# Side-chain changes in a nanobody against HigA

A lysine on one helix of the killer suppression protein HigA (Terrabacteria group) pairs with two acidic side chains of the starting nanobody. Nearby, target valine and alanine side chains form a nonpolar patch against the binder's CDR1 and CDR3. All structures and binding effects here are computational predictions, not experimental measurements.

Target sequence: MIITFKTKKLKRIFDSKRNILKVYGEVRGKTLINRMVVLRAATCLKEVPVKKPDRRHKLSHNRKGQFAVDITGNYRLVFEPNNNPLPLRKDGGLDIKRITEIKILEVEDYHGD

Starting nanobody: QVKLQESGGGLVQPGESLTLSCAVSVRNSEVLLMGWYRQAPGKQREMVASILLDWTPRYLDSVKGRFTVSRDNTKNTVKLQMNSLKPEDTAIYYCNAVLDVDDRFPPYWGQGTQVTVSS

In silico complex, binder last:
Amino acid sequence: MIITFKTKKLKRIFDSKRNILKVYGEVRGKTLINRMVVLRAATCLKEVPVKKPDRRHKLSHNRKGQFAVDITGNYRLVFEPNNNPLPLRKDGGLDIKRITEIKILEVEDYHGD
Amino acid sequence: QVKLQESGGGLVQPGESLTLSCAVSVRNSEVLLMGWYRQAPGKQREMVASILLDWTPRYLDSVKGRFTVSRDNTKNTVKLQMNSLKPEDTAIYYCNAVLDVDDRFPPYWGQGTQVTVSS
Repeated sequence: MIITFKTKKLKRIFDSKRNILKVYGEVRGKTLINRMVVLRAATCLKEVPVKKPDRRHKLSHNRKGQFAVDITGNYRLVFEPNNNPLPLRKDGGLDIKRITEIKILEVEDYHGD
Repeated sequence: QVKLQESGGGLVQPGESLTLSCAVSVRNSEVLLMGWYRQAPGKQREMVASILLDWTPRYLDSVKGRFTVSRDNTKNTVKLQMNSLKPEDTAIYYCNAVLDVDDRFPPYWGQGTQVTVSS
């Protein structure tokens, strides 16, 4: 997919395998690299696995319309569809088969206590 | 210069097997992901199988148990063993790879190989 980034800082980190490892460490950084490799290889959002270890899922509440894939521990990579206009099904939901562009928003440490 | 070369496509009968092979021509670069996509006429391209550097294979649900992806890192080759082929598996199959190129990791695509399963 075409991948963009919310901030210039995120772009600088995620455009470089070495910078990912420097910022997130070896274990978490290697997992992030694998998630990015899958996202880059995918032709649309539907191709990103919903099963472990990636576990692509929708977010809710204040993050509605966003998606995540699992990293290690309580970390996740958060992103949103970036197609313009957004592709919709007849029922008005997102047509993830036609989402070909995403924007990376953050790496989140989620402790949903 | 990165080149992906596919082979092993052809015409077969239902229930038969094929092995697809793709060689990734690289100099001193790590291949982070290798895999297979397919596109049938009038349909959207879909991921069939992929294998990451950590050796974790991934499969399209409709081919799981019938297809097996494997990679040989000494030759930078990915193979797709396709067993119990069905007419629905008829498509152009594309090799895909993501490489570490000077600390960047762009995707690359092969030209495709035709697989036809006669009805």

Numbering is sequential along each chain. Changes are made in the binder, and each trial is compared with the incumbent, the best design so far.

## Trial 1: L32F, R104Y and F105T

Binder Leu32 rests on target Val37, Arg104 grazes target Asp15, and Phe105 lies against target Lys17, Ile20, Met36, Val37 and Arg40. Modeling suggests that the three changes cause a large loss of affinity. No reliable pose emerges. Losing the phenyl ring's broad packing may contribute, but the effects cannot be separated.

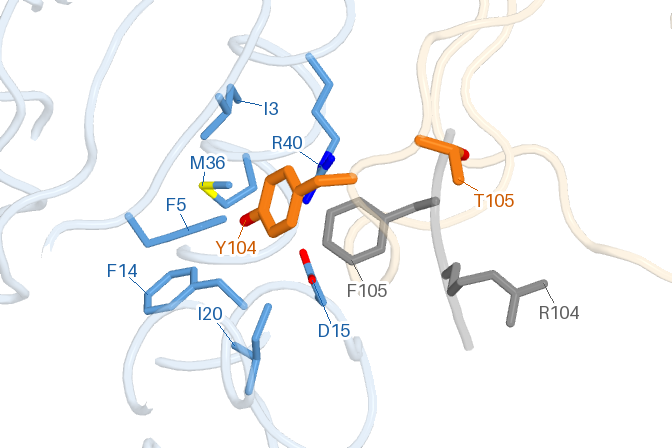
F105T and R104Y overlaid on the earlier pose near target Asp15, Ile20, Met36 and Arg40, with old side chains gray, new ones orange and target residues blue. Only one of the repeated predictions is pictured each time, with dashes for its possible hydrogen bonds; the discussion ignores those that don't recur across predictions.

## Trial 2: F105Y

This change adds a hydroxyl to the same binder ring. The variant shows reduced predicted binding, and its placement is uncertain. The nonpolar surroundings of target Ile20 and Met36 may accommodate a polar group poorly.

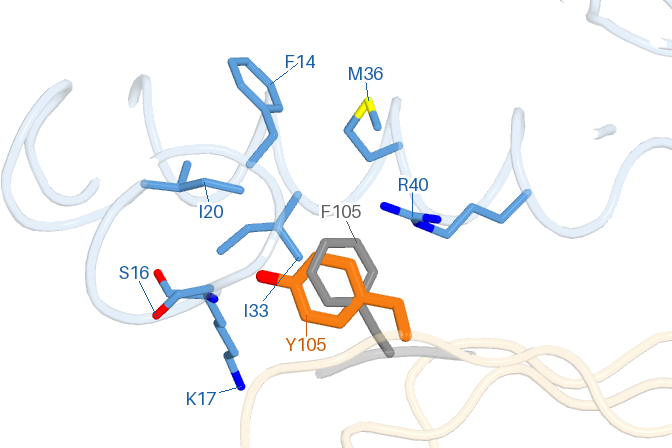
F105Y near target Lys17, Ile20, Met36 and Arg40.

## Trial 3: D54G, R58Y and N96F

Binder Asp54 has no consistent contact, and Asn96 brushes target Ala41. Binder Arg58 forms a salt bridge with target Asp54 but lies near the like charge of target Arg35. Following these changes, the complex is predicted to be less stable. Without a dependable pose, the cause remains unassigned.

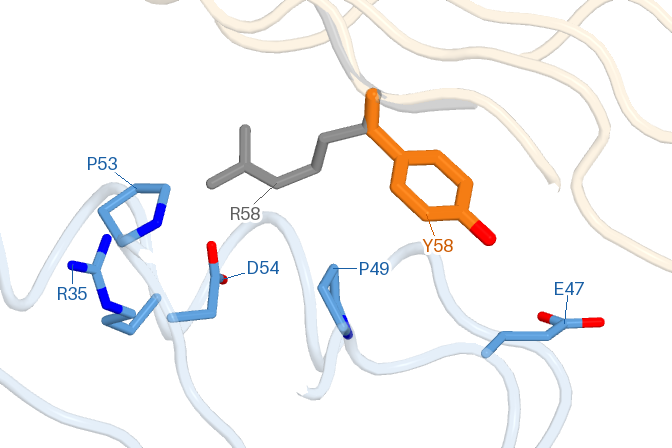
R58Y overlaid on the earlier pose near target Arg35, Pro49 and Asp54.

## Trial 4: P57T, D103N and F105M

Binder Pro57 makes no steady contact, Asp103 hydrogen-bonds along target Ser16 to Arg18, and Phe105 packs around target Ile20 and Met36. In the variant, predicted recognition is better, and it becomes the incumbent.

Thr57 stays off the interface, while Asn103 bonds to the backbone of target Phe14. The backbones of binder Leu99, Asn103 and Met105 all hydrogen-bond to target Arg40. CDR3 appears to settle differently, though no single change can be credited.

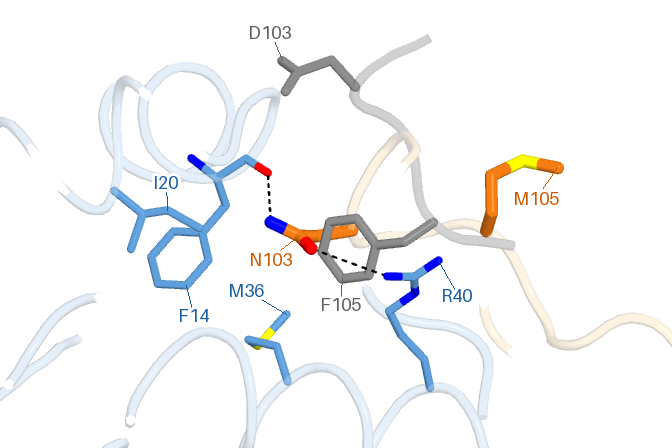
D103N and F105M near target Phe14, Ile20, Met36 and Arg40, with the old binder overlaid on the new pose.

## Trial 5: L33I

Binder Leu33, in CDR1, contacts target Val37 and Ala41. Modeling suggests that isoleucine sharply lowers affinity, and it yields no credible pose. Branching nearer the backbone may fit poorly in this particular design.

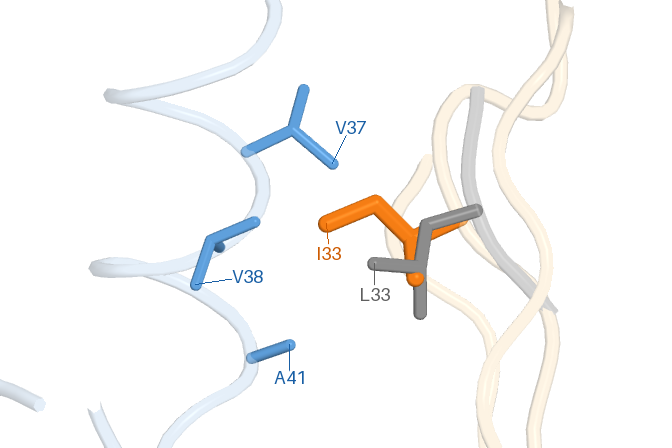
L33I overlaid on the earlier pose near target Val37, Val38 and Ala41.

## Trial 6: R58L

In the incumbent, binder Arg58 of CDR2 packs against target Pro49. The R58L variant shows essentially unchanged predicted binding and is not kept. Leucine touches target Val38 and Pro49, suggesting that the positive charge is dispensable.

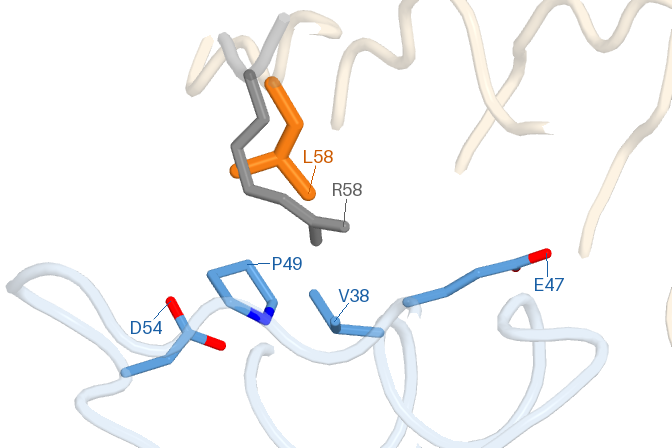
R58L near target Val38, Pro49 and Asp54.

## Trial 7: L52S, R58E and N103S

Binder Leu52 rests on target Asn34, Arg58 on target Pro49, and Asn103 bonds to target Phe14 and Arg40. Following these changes, the modeled complex is far less stable, with no trustworthy pose. Lost leucine packing and an acid near target Asp54 are both possible causes.

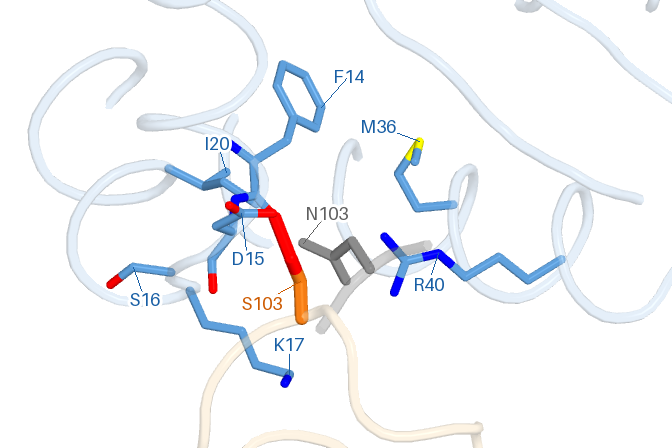
N103S near target Phe14, Lys17 and Arg40.

## Trial 8: R58Y

Tyrosine now replaces binder Arg58, at target Pro49, as the sole change. Predicted recognition is better, and the variant becomes the incumbent.

Tyr58 packs on target Val38, Pro49 and Asp54 and hydrogen-bonds to that aspartate. A like-charge approach between binder Asp102 and target Asp15 also disappears. Tyrosine probably suits this mixed surface by adding a polar bond to the packing that leucine offers. Its companions or the earlier background may have masked this benefit in trial 3.

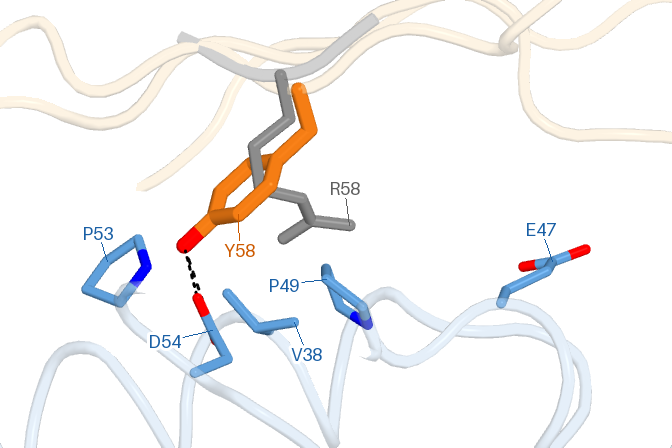
R58Y near target Val38, Pro49 and Asp54.

## Trial 9: L52Q

Binder Leu52, in CDR2, now lies against target Asn34 and Val38. Modeling suggests that glutamine costs a great deal of affinity. It only skims both residues, so close nonpolar packing appears important here.

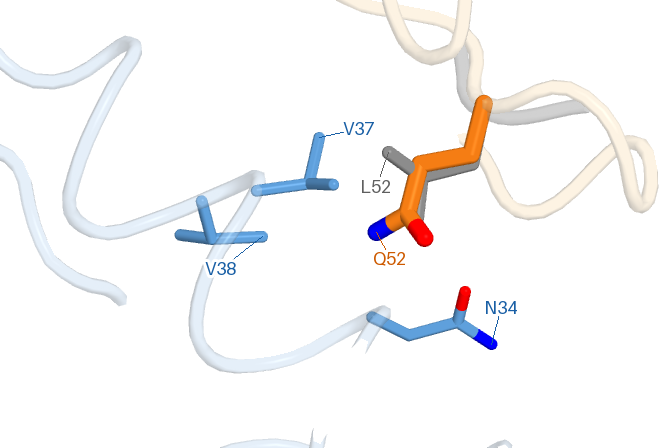
L52Q near target Asn34, Val37 and Val38.

## Trial 10: Y58H

Binder Tyr58 spans target Val38, Pro49 and Asp54. The Y58H variant shows reduced predicted binding. Histidine keeps the Pro49 contact and the hydrogen bond but no longer packs on Val38 or Asp54. The smaller ring probably covers too little surface, even though binder Leu33 gains contact with Val38.

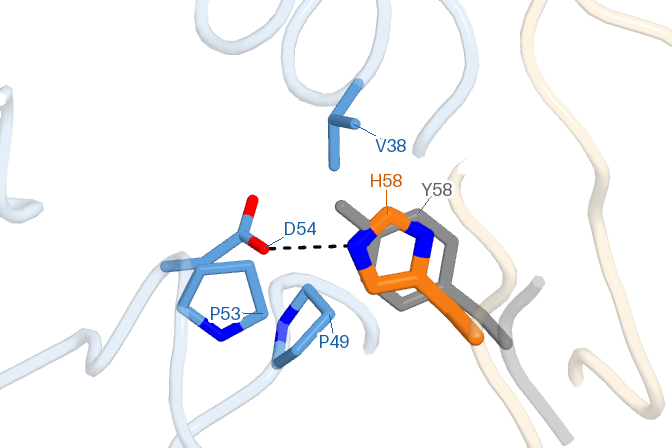
Y58H near target Val38, Pro49 and Asp54.

## Trial 11: E30Q

Binder Glu30, in CDR1, forms a salt bridge with target Lys17. Following E30Q, the complex is predicted to be about equally stable, and the incumbent stands. Glutamine scarcely reaches the lysine, so this ion pair seems to contribute little.

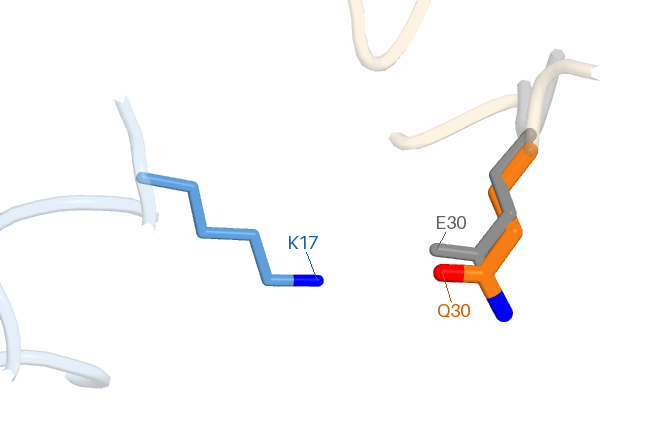
E30Q beside target Lys17.

## Trial 12: P107L

Binder Pro107, late in CDR3, sits on target Ala41. In the P107L variant, predicted recognition is much better, and it becomes the incumbent.

Leucine contacts the same alanine, while other contacts shift. Binder Leu33 trades target Ala41 for Val38, Thr56 reaches target Pro53, and target Glu47 gains a bond to the binder's Met47 backbone but loses binder Tyr37. A larger nonpolar group or a freer backbone may improve the fit, although the contacts do not explain the size of the gain.

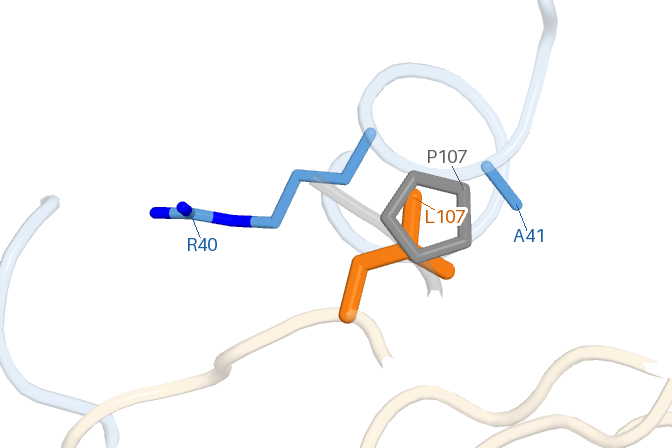
P107L near target Arg40 and Ala41.

## Trial 13: N103D

Binder Asn103 now packs on target Ser16 and Arg18 and bonds to the backbone of Lys17 and Arg18. Modeling suggests that the binder retains its affinity with aspartate, which is not adopted. Asp103 preserves these contacts, adding a hydrogen bond to Ser16 and packing on Lys17. The shared backbone bonds likely matter more than charge.

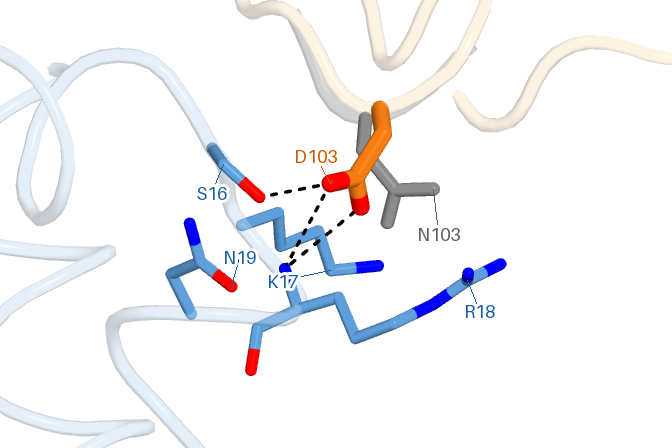
N103D near target Ser16, Lys17 and Arg18.

## Trial 14: V98Y

Binder Val98, in CDR3, meets target Val37. The V98Y variant shows greatly reduced predicted binding. Tyrosine extends to target Arg40 and Ala41 and bonds to the Arg40 backbone. However, binder Leu33, Gln44 and Met47 lose contacts with target Val38, Lys97 and Glu47, respectively, suggesting that the bulky ring displaces the wider interface.

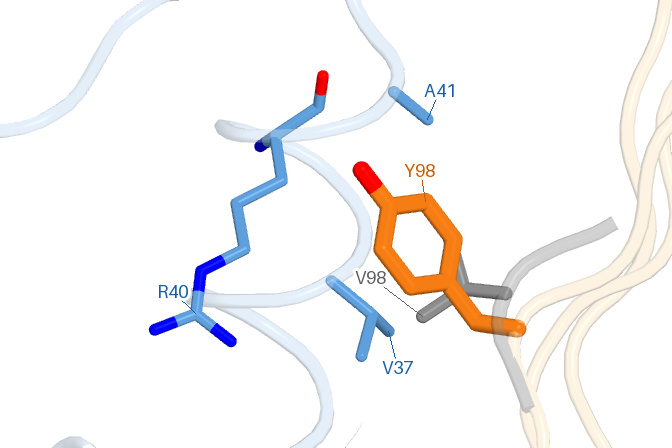
V98Y near target Val37, Arg40 and Ala41.

## Trial 15: L33I, Y58Q and N103D

Binder Leu33 touches target Val37 and Val38, Tyr58 spans target Val38, Pro49 and Asp54, and Asn103 follows target Ser16 to Arg18. Following these changes, the modeled complex is about equally stable, and the incumbent is retained.

Gln58 keeps only Pro49, whereas Ile33 adds target Ala41 and Asp103 forms a salt bridge with Arg18. Gains may offset losses. The contrast with trial 5 suggests that tolerance of Ile33 depends on the surrounding sequence.

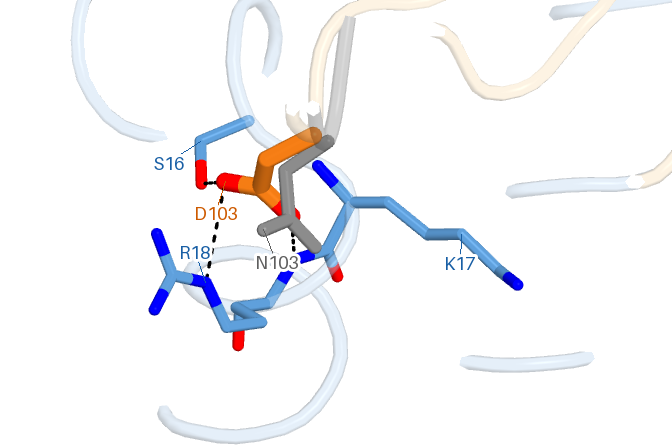
N103D in the triple variant, near target Ser16, Lys17 and Arg18.

## Trial 16: M105E

Binder Met105 packs against target Arg40. In the M105E variant, predicted recognition is poorer. Glutamate forms no salt bridge with the arginine, bonding only through its backbone, and binder Asp100 and Asn103 each lose a contact with target Lys17. As with Tyr105, added polarity seems unsuitable.

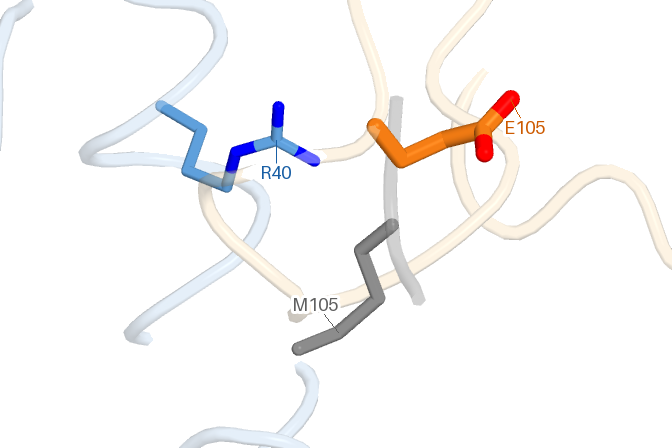
M105E beside target Arg40, with the old binder overlaid on the new pose.

## Final design

The best design, from trial 12, carries P57T, R58Y, D103N, F105M and P107L. It has a confidently modeled interface and is predicted to bind far better than the starting nanobody.

Final sequence: QVKLQESGGGLVQPGESLTLSCAVSVRNSEVLLMGWYRQAPGKQREMVASILLDWTTYYLDSVKGRFTVSRDNTKNTVKLQMNSLKPEDTAIYYCNAVLDVDNRMPLYWGQGTQVTVSS

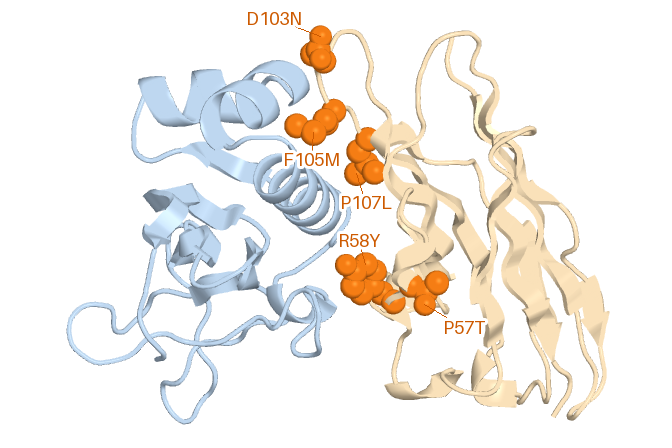
The final complex, with the target pale blue, the binder pale orange and side chains that differ from the start as orange spheres.

## What the target wants from a binder

The predictions favor close nonpolar packing along the target helix from Asn34 to Ala41: leucine at binder positions 52 and 107, a compact valine at 98, and a nonpolar residue such as methionine at 105. Leucine is the safer choice at 33. Tyrosine is preferred at 58, where it covers target Val38 and Pro49 while bonding to target Asp54. At binder position 103, either asparagine or aspartate can engage the target backbone at Lys17 and Arg18.

The models argue against polar replacements at binder positions 52 and 105, a bulky ring at 98, and histidine in place of Tyr58. Charge pairing appears less decisive than fit, since removing the binder's Glu30 salt bridge has little predicted cost and placing an acid beside target Arg40 lowers predicted binding.